# A nanobody against a SnoaL-like protein, step by step

The target is a SnoaL-like domain-containing protein from Nocardioidaceae, possibly just one domain of it: MQRTGVTADLEGFDQVYRHHVDRVVDGDLPAVLSDMADGSVPQVFVGVETPRGAVDGFDIRSVSLDGDRAVGECVYTTAGASIGLRSGWSHDGSTWKADRLENFQP

The starting binder is a nanobody (VHH): QVQLVESGGGLVQPGGSLRLSCAASGFTFSDAVMNWYRQVPGQGLEWVTSINTGGSTTYADSVKGRFTVSRDNPKSTVSLQMNSLKPEDTGVYYCMAYDEDYPFEMHWGQGTQVTVSS

Numbering runs sequentially along each chain, with no antibody scheme. Every structure and outcome here is computed, with binding scored from a modelled interface and never measured.

The target site combines helices and loops. The helices supply a largely hydrophobic surface, including V24, L29, P30, V32, L33, P42 and F45. The loops contribute G27, D38, G39, V41 and the stretch from T50 to A54, which carries the positively charged R52.

The starting binder meets this site mainly through its third variable loop, CDR3. Its F104 sits among target V24, L29, V32 and P51, while its M96, Y98 and M106 also gather around target L29. Binder D101 and Y102 lie along target R52 to A54, and binder P103 rests on target G27. From the framework, Y37 and L45 reach target L33 and V41, respectively.

Each step makes one or two substitutions in the reference, meaning the best binder so far, and is compared with it.

## The middle of CDR3

Step 1 makes Y102->Q and scores about level with the reference, which stays unchanged. The tyrosine lies against target R52 and G53, whereas glutamine only grazes G53. Since that contact is lost at no evident cost, the aromatic ring probably contributes little to predicted binding.

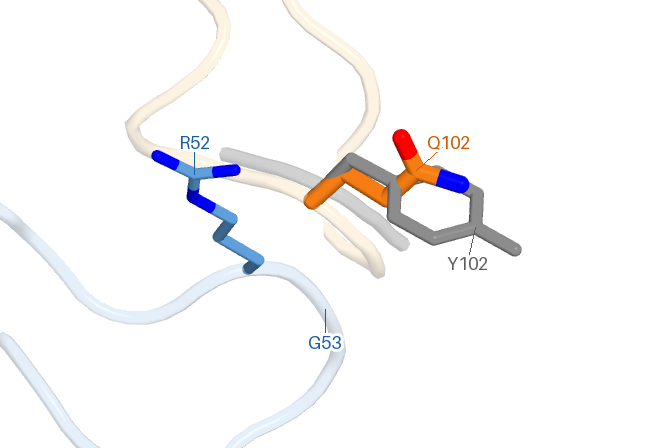
Y102->Q beside target R52 and G53, with the old side chain in gray, the new one in orange and target residues in blue. In every panel, a dashed line is a polar contact in that particular model; the text counts only contacts that most of the models share.

Step 2 pairs S50->V in CDR2 with F104->V, and the variant scores below the reference. Binder S50 originally just brushes target P30, while F104 fills the space among target V24, L29, V32 and P51. The variant cannot be placed reliably, so its contacts are unknown. Valine may be too short to replace the ring, though the CDR2 substitution could share the blame.

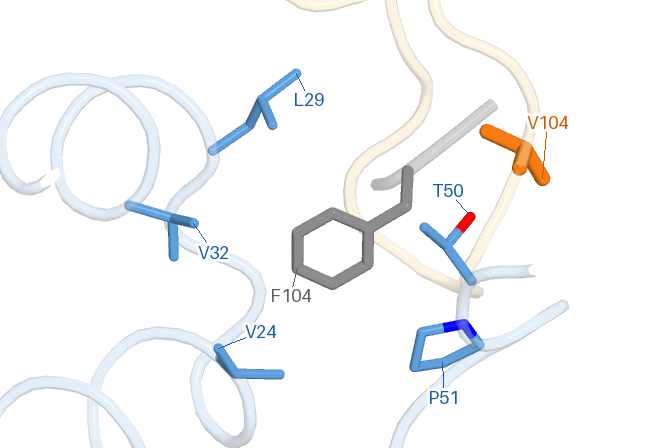
F104->V overlaid on the reference pose, with target V24, L29, V32 and P51.

In step 3, Y102->E with F104->I also scores below the reference. Two rings go at once, one from target R52 and G53 and the other from the hydrophobic pocket around target V24, and no dependable binding geometry emerges. Given that glutamine is tolerated at 102, suspicion falls on the branched isoleucine as a substitute for a flat ring, but glutamate's charge is not tested separately.

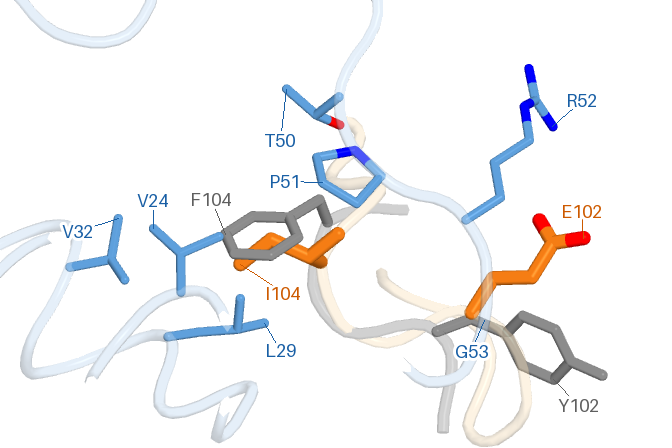
F104->I and Y102->E near target V24, L29, P51, R52 and G53.

Step 4 combines P103->I with F104->Y and scores above the reference, so both are carried forward. Isoleucine rests on target G27, as proline does. Tyrosine keeps the ring's contacts with target V24, L29, V32 and P51 and adds a hydrogen bond to the backbone of V24. Its own backbone also bonds to target T50. A hydroxyl can suit a greasy pocket when a polar partner awaits it, which may explain the gain, although this step cannot separate the two substitutions.

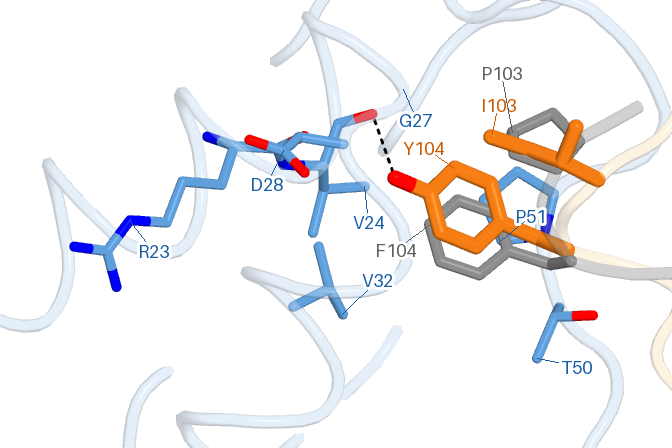
F104->Y and P103->I among target V24, G27, V32, T50 and P51.

## The V24 pocket and the R52 loop of the target

With Y102->W and Y104->G, step 5 scores far below the new reference. Glycine removes both the ring in the pocket and the hydroxyl that reaches target V24, while tryptophan adds bulk at the position beside target R52. The model finds no convincing placement. An emptied pocket and a floppier loop are plausible causes, and tryptophan's own effect remains unknown.

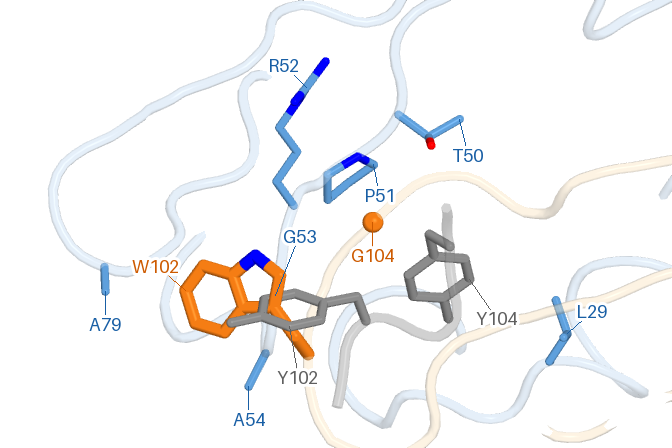
Y104->G and Y102->W overlaid on the reference pose, with target L29 and T50 to A54.

Y98->W and Y104->V, in step 6, leave the design far below the reference. Both original tyrosines touch target L29, and where their replacements would sit is uncertain. Valine can neither match the reach of Y104 nor form its side-chain hydrogen bond. Tryptophan might also crowd target L29.

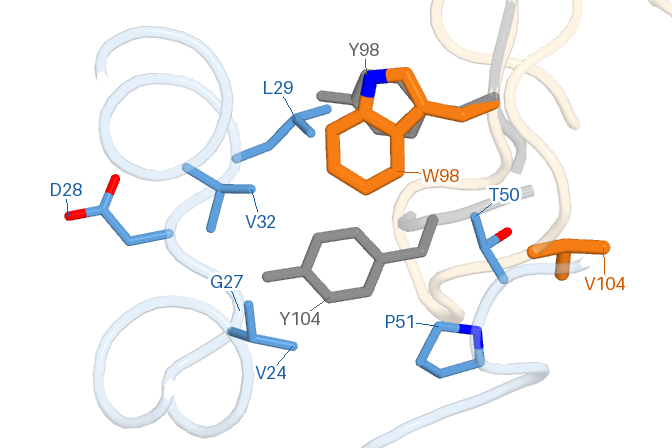
Y104->V and Y98->W overlaid on the reference pose, near target V24, L29, V32 and P51.

Step 7 changes only E105->V, and it scores far below the reference. The glutamate lies against target R52, putting a negative side chain next to a positive one. With valine, the complex has no trustworthy predicted arrangement. This single substitution shows that position 105 matters, probably because a short, nonpolar side chain cannot complement arginine.

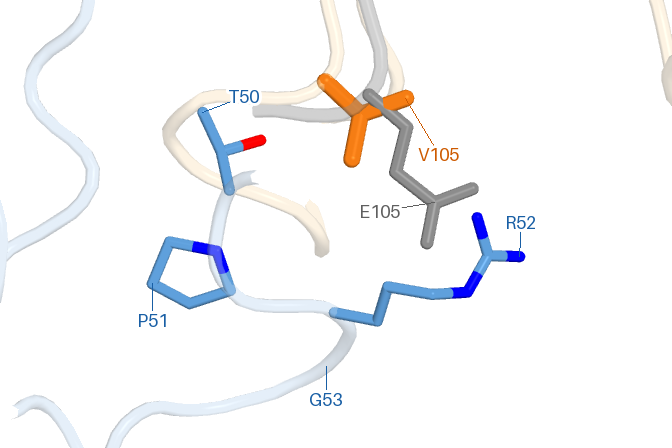
E105->V alongside target T50, P51, R52 and G53.

Y104->A, alone in step 8, scores far below the reference too. Alanine leaves only a methyl group where tyrosine spans target V24, L29, V32 and P51, and the binder is no longer placed with confidence. Here the loss belongs to position 104 alone, supporting the idea that its side chain anchors CDR3.

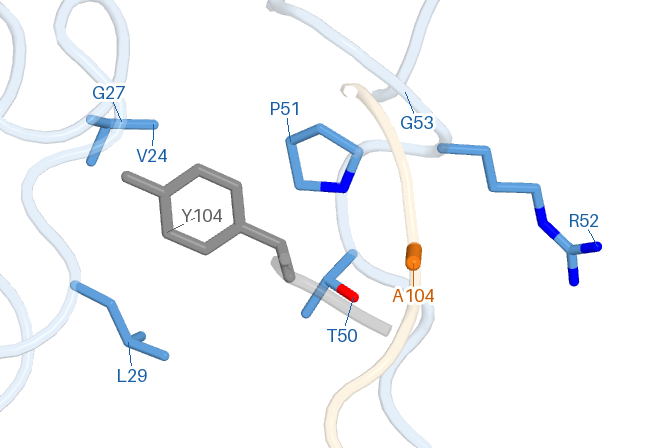
Y104->A overlaid on the reference pose, with target V24, L29, T50 and P51.

Step 9 introduces Y102->K, and the score falls far below that of the reference. Tyrosine leans on target R52, while the lysine variant yields no reliable contacts. Losing the ring is an unlikely explanation, because glutamine is tolerated in the starting design. Repulsion between lysine and the target's arginine fits the two results better.

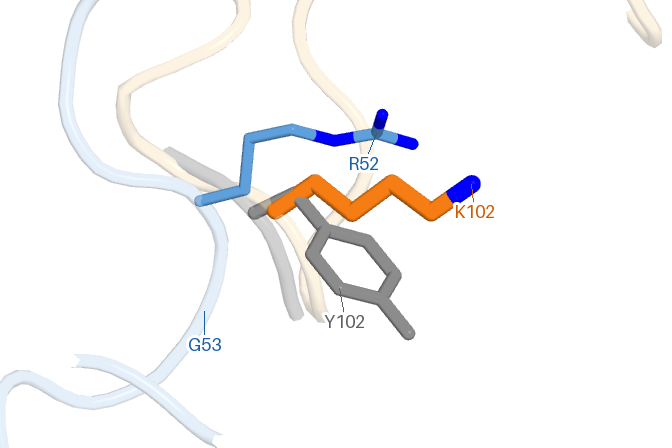
Y102->K next to target R52 and G53.

For step 10, D101->E joins Y104->R, and the pair scores far below the reference. Binder D101 only skims target G53 and A54 by now, and glutamate preserves its charge. Arginine, however, would bring a charge into the hydrophobic pocket that Y104 occupies. That seems the likelier problem, although there is no credible model of the variant complex to inspect.

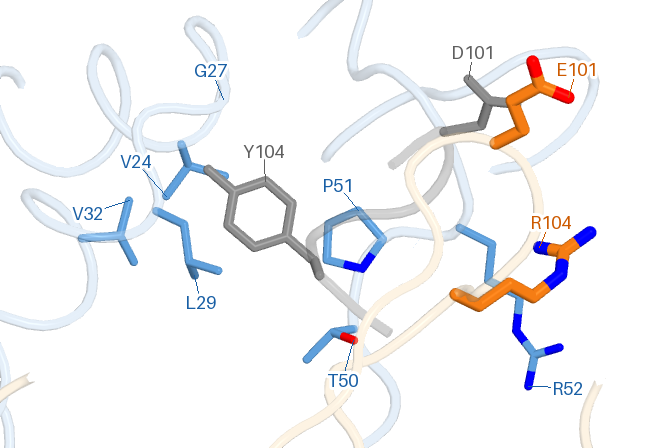
Y104->R and D101->E overlaid on the reference pose, with target V24, L29, V32, P51 and R52.

## Around target L29 and along CDR3

Step 11 makes Y98->H, which scores above the reference and is kept. Histidine lies against target L29, just as tyrosine does. The smaller, more polar ring is evidently favored here, but the contacts do not reveal why.

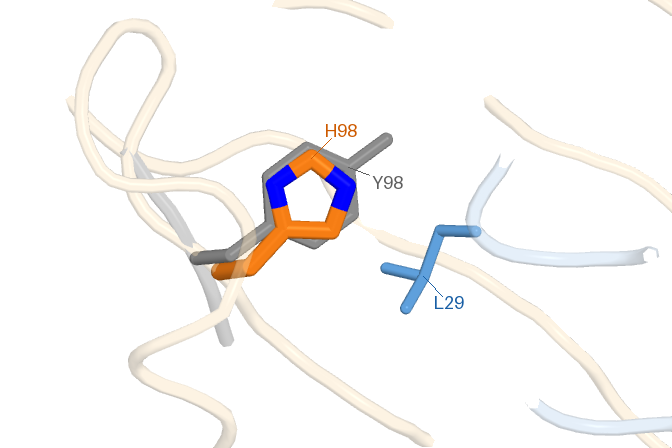
Y98->H beside target L29.

Step 12, D101->E with M106->K, scores far below the updated reference. Binder M106 nestles against target L29, L33 and F45, while D101 is peripheral. The variant's position on the target is unresolved. Lysine is long and flexible like methionine, but burying its charged tip among nonpolar groups would be costly. That is a reasonable inference, though D101->E is never tested alone.

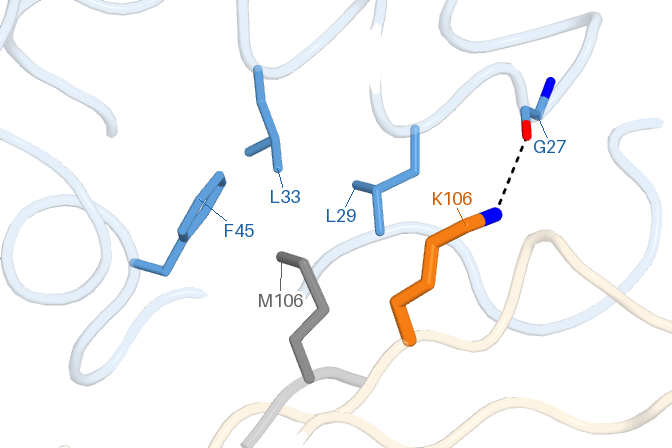
M106->K with target G27, L29, L33 and F45.

Together, I103->V and Y104->S put step 13 far below the reference. Valine trims the side chain over target G27, and serine removes the ring that meets target V24, L29 and P51. No clear binding mode is predicted. Serine does retain a hydroxyl, but probably holds it too close to the binder's backbone to reach tyrosine's partner.

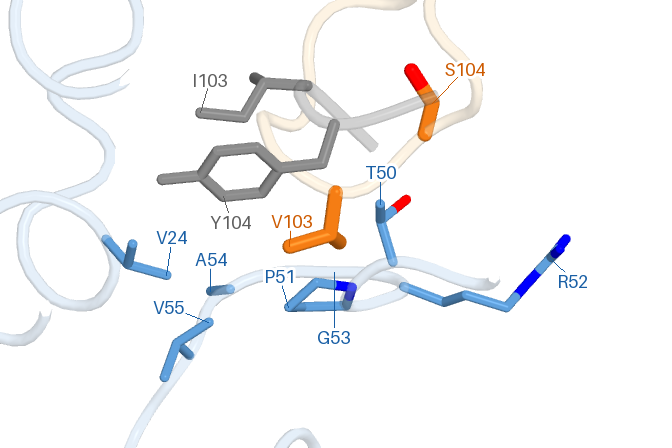
Y104->S and I103->V overlaid on the reference pose, with target V24 and T50 to V55.

Step 14 brings D99->E and Y102->L. The design scores above the reference and replaces it. Neither acid at 99 makes a lasting target contact, and leucine touches target R52 and G53 more lightly than tyrosine does. Binder H98 also loosens its contact with target L29. These changes do not explain the gain, and neither substitution can claim it alone.

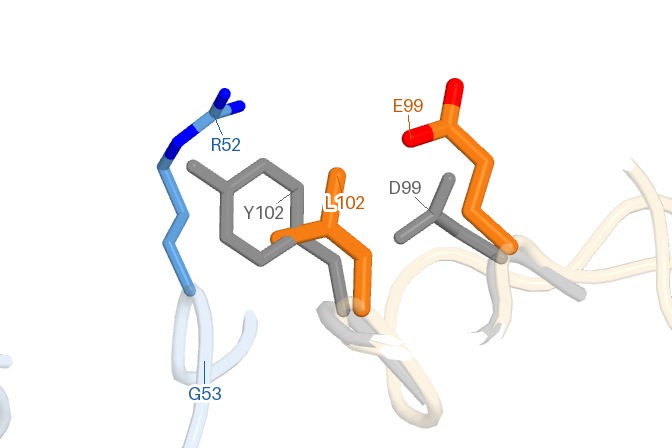
Y102->L and D99->E with target R52 and G53.

In step 15, H98->F plus D101->I scores far below this reference. Both original residues make only glancing contacts, H98 with target L29 and D101 with target G53 and A54, yet the variant has no well-defined placement. Such light contacts do not account for so large a loss. One or both positions may need polarity to face water or support the loop's shape.

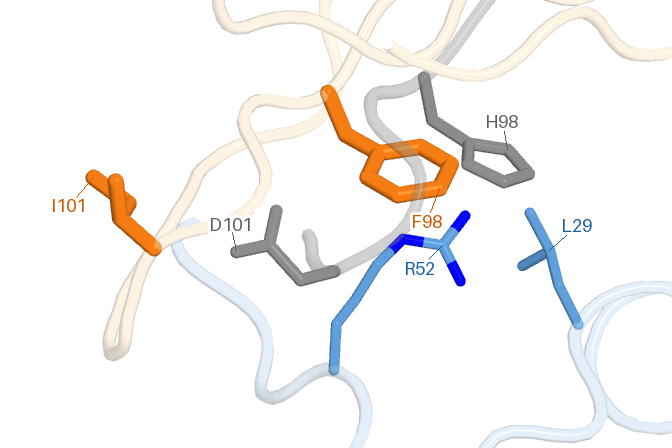
H98->F and D101->I with target L29 and R52.

## Binder position 104 and its neighbors

Step 16 tries I103->L with Y104->F and scores below the reference. Leucine still covers target G27. Phenylalanine keeps the contacts with target V24, L29 and P51, as well as the hydrogen bond from its own backbone to target T50. What disappears is the hydroxyl's bond to the V24 backbone, a likely source of the drop, although leucine may contribute.

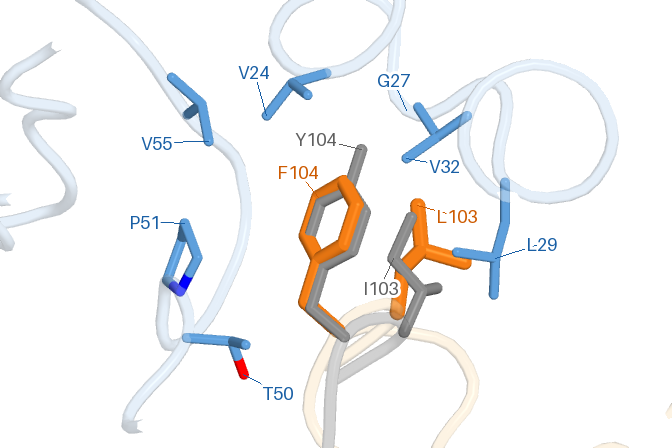
Y104->F and I103->L among target V24, G27, L29, T50 and P51.

Y104->L and E105->M make up step 17, which scores far below the reference. In the reference, Y104 fills the pocket and E105 forms a salt bridge with target R52. The variant's contacts cannot be read with confidence, but leucine lacks the ring and hydroxyl, and methionine lacks the charge. Hydrophobic bulk alone appears insufficient for this pair.

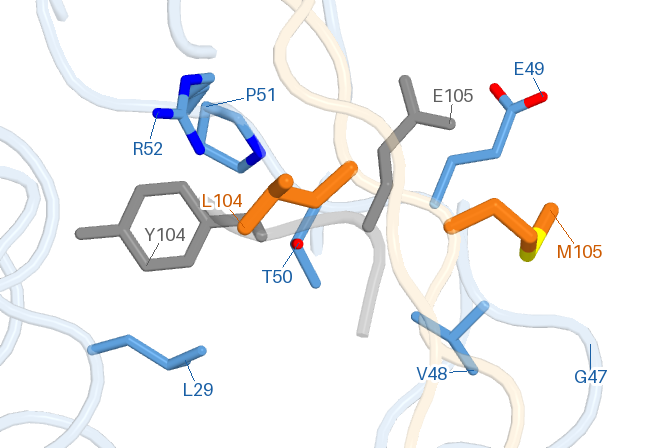
Y104->L and E105->M near target L29, T50, P51 and R52.

Step 18 combines Y104->R and E105->G, again scoring far below the reference. The same pocket contacts and salt bridge are at stake, and the prediction settles on no reliable complex. Adding a positive charge while removing a negative one plausibly makes this segment a poor match for both the pocket and target R52.

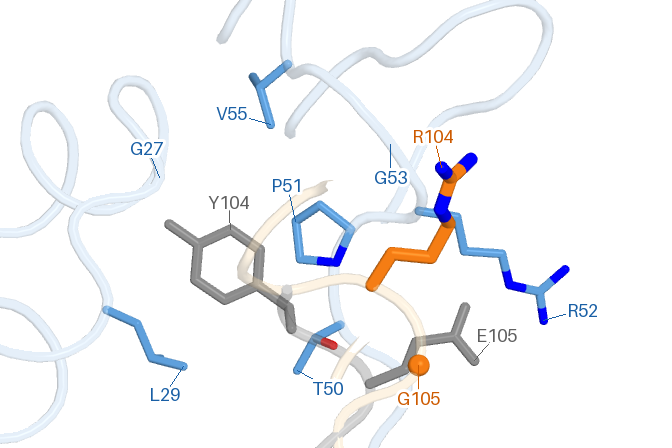
Y104->R and E105->G near target G27, L29, P51 and R52.

With D101->N and Y104->F, step 19 scores below the reference. Asparagine skims target G53 and A54 as aspartate does. Phenylalanine again retains the pocket contacts and the bond to target T50, while losing the bond to target V24. Seeing this with two different companion substitutions strengthens the case for the hydroxyl, without strictly isolating it.

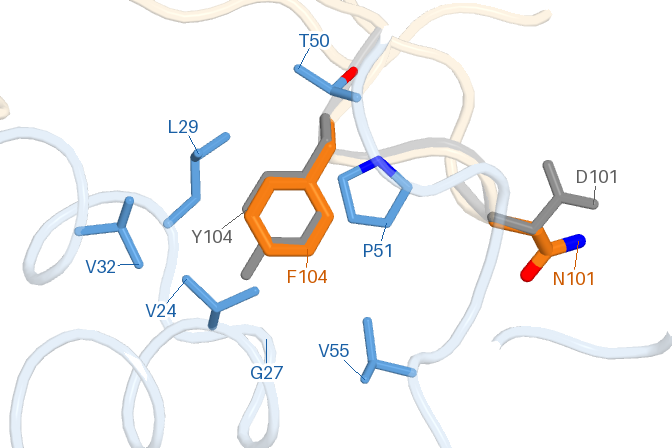
Y104->F and D101->N with target V24, L29, T50 and P51.

## The whole interface

The best design is the one from step 14: QVQLVESGGGLVQPGGSLRLSCAASGFTFSDAVMNWYRQVPGQGLEWVTSINTGGSTTYADSVKGRFTVSRDNPKSTVSLQMNSLKPEDTGVYYCMAHEEDLIYEMHWGQGTQVTVSS

It carries Y98->H, D99->E, Y102->L, P103->I and F104->Y. It scores far above the starting nanobody, and its interface is predicted with confidence.

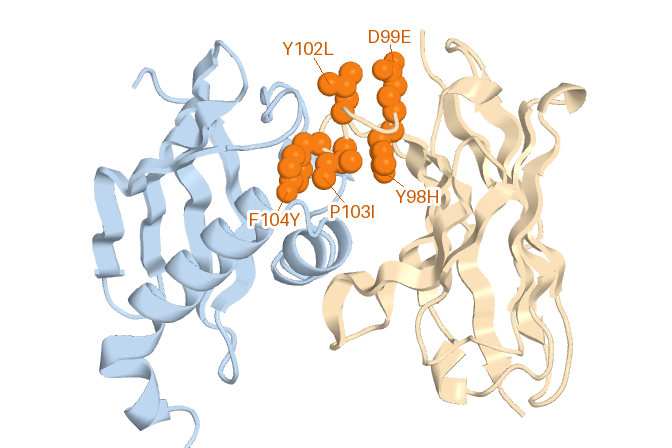
The final complex, with the target in pale blue, the binder in pale orange and side chains that differ from the start as orange spheres.

The predictions favor an interface carried by binder residues 103 to 106 and supported by the framework. Binder Y37 meets target P30 and L33, W47 meets target P30, L45 meets target V41, and W108 lies against target L33, V41 and P42. Binder Q39 hydrogen-bonds to target D38 and the backbone of G39. These framework positions are never varied, so their preferences are untested.

Within CDR3, the clearest preference is tyrosine at 104, with a ring for the hydrophobic pocket and a hydroxyl for the target's V24 backbone. Glutamate is favored at 105, opposite target R52. On evidence from paired substitutions, methionine at 106 suits target L29, L33 and F45, and isoleucine at 103 fits over target G27. At the edge, histidine is preferred at 98, and position 102 needs no aromatic ring.

The predictions argue against small, aliphatic or positively charged side chains at 104, losing the acid at 105, and lysine at 102 or probably 106. They also disfavor making 98 and 101 hydrophobic together, however lightly those positions touch the target.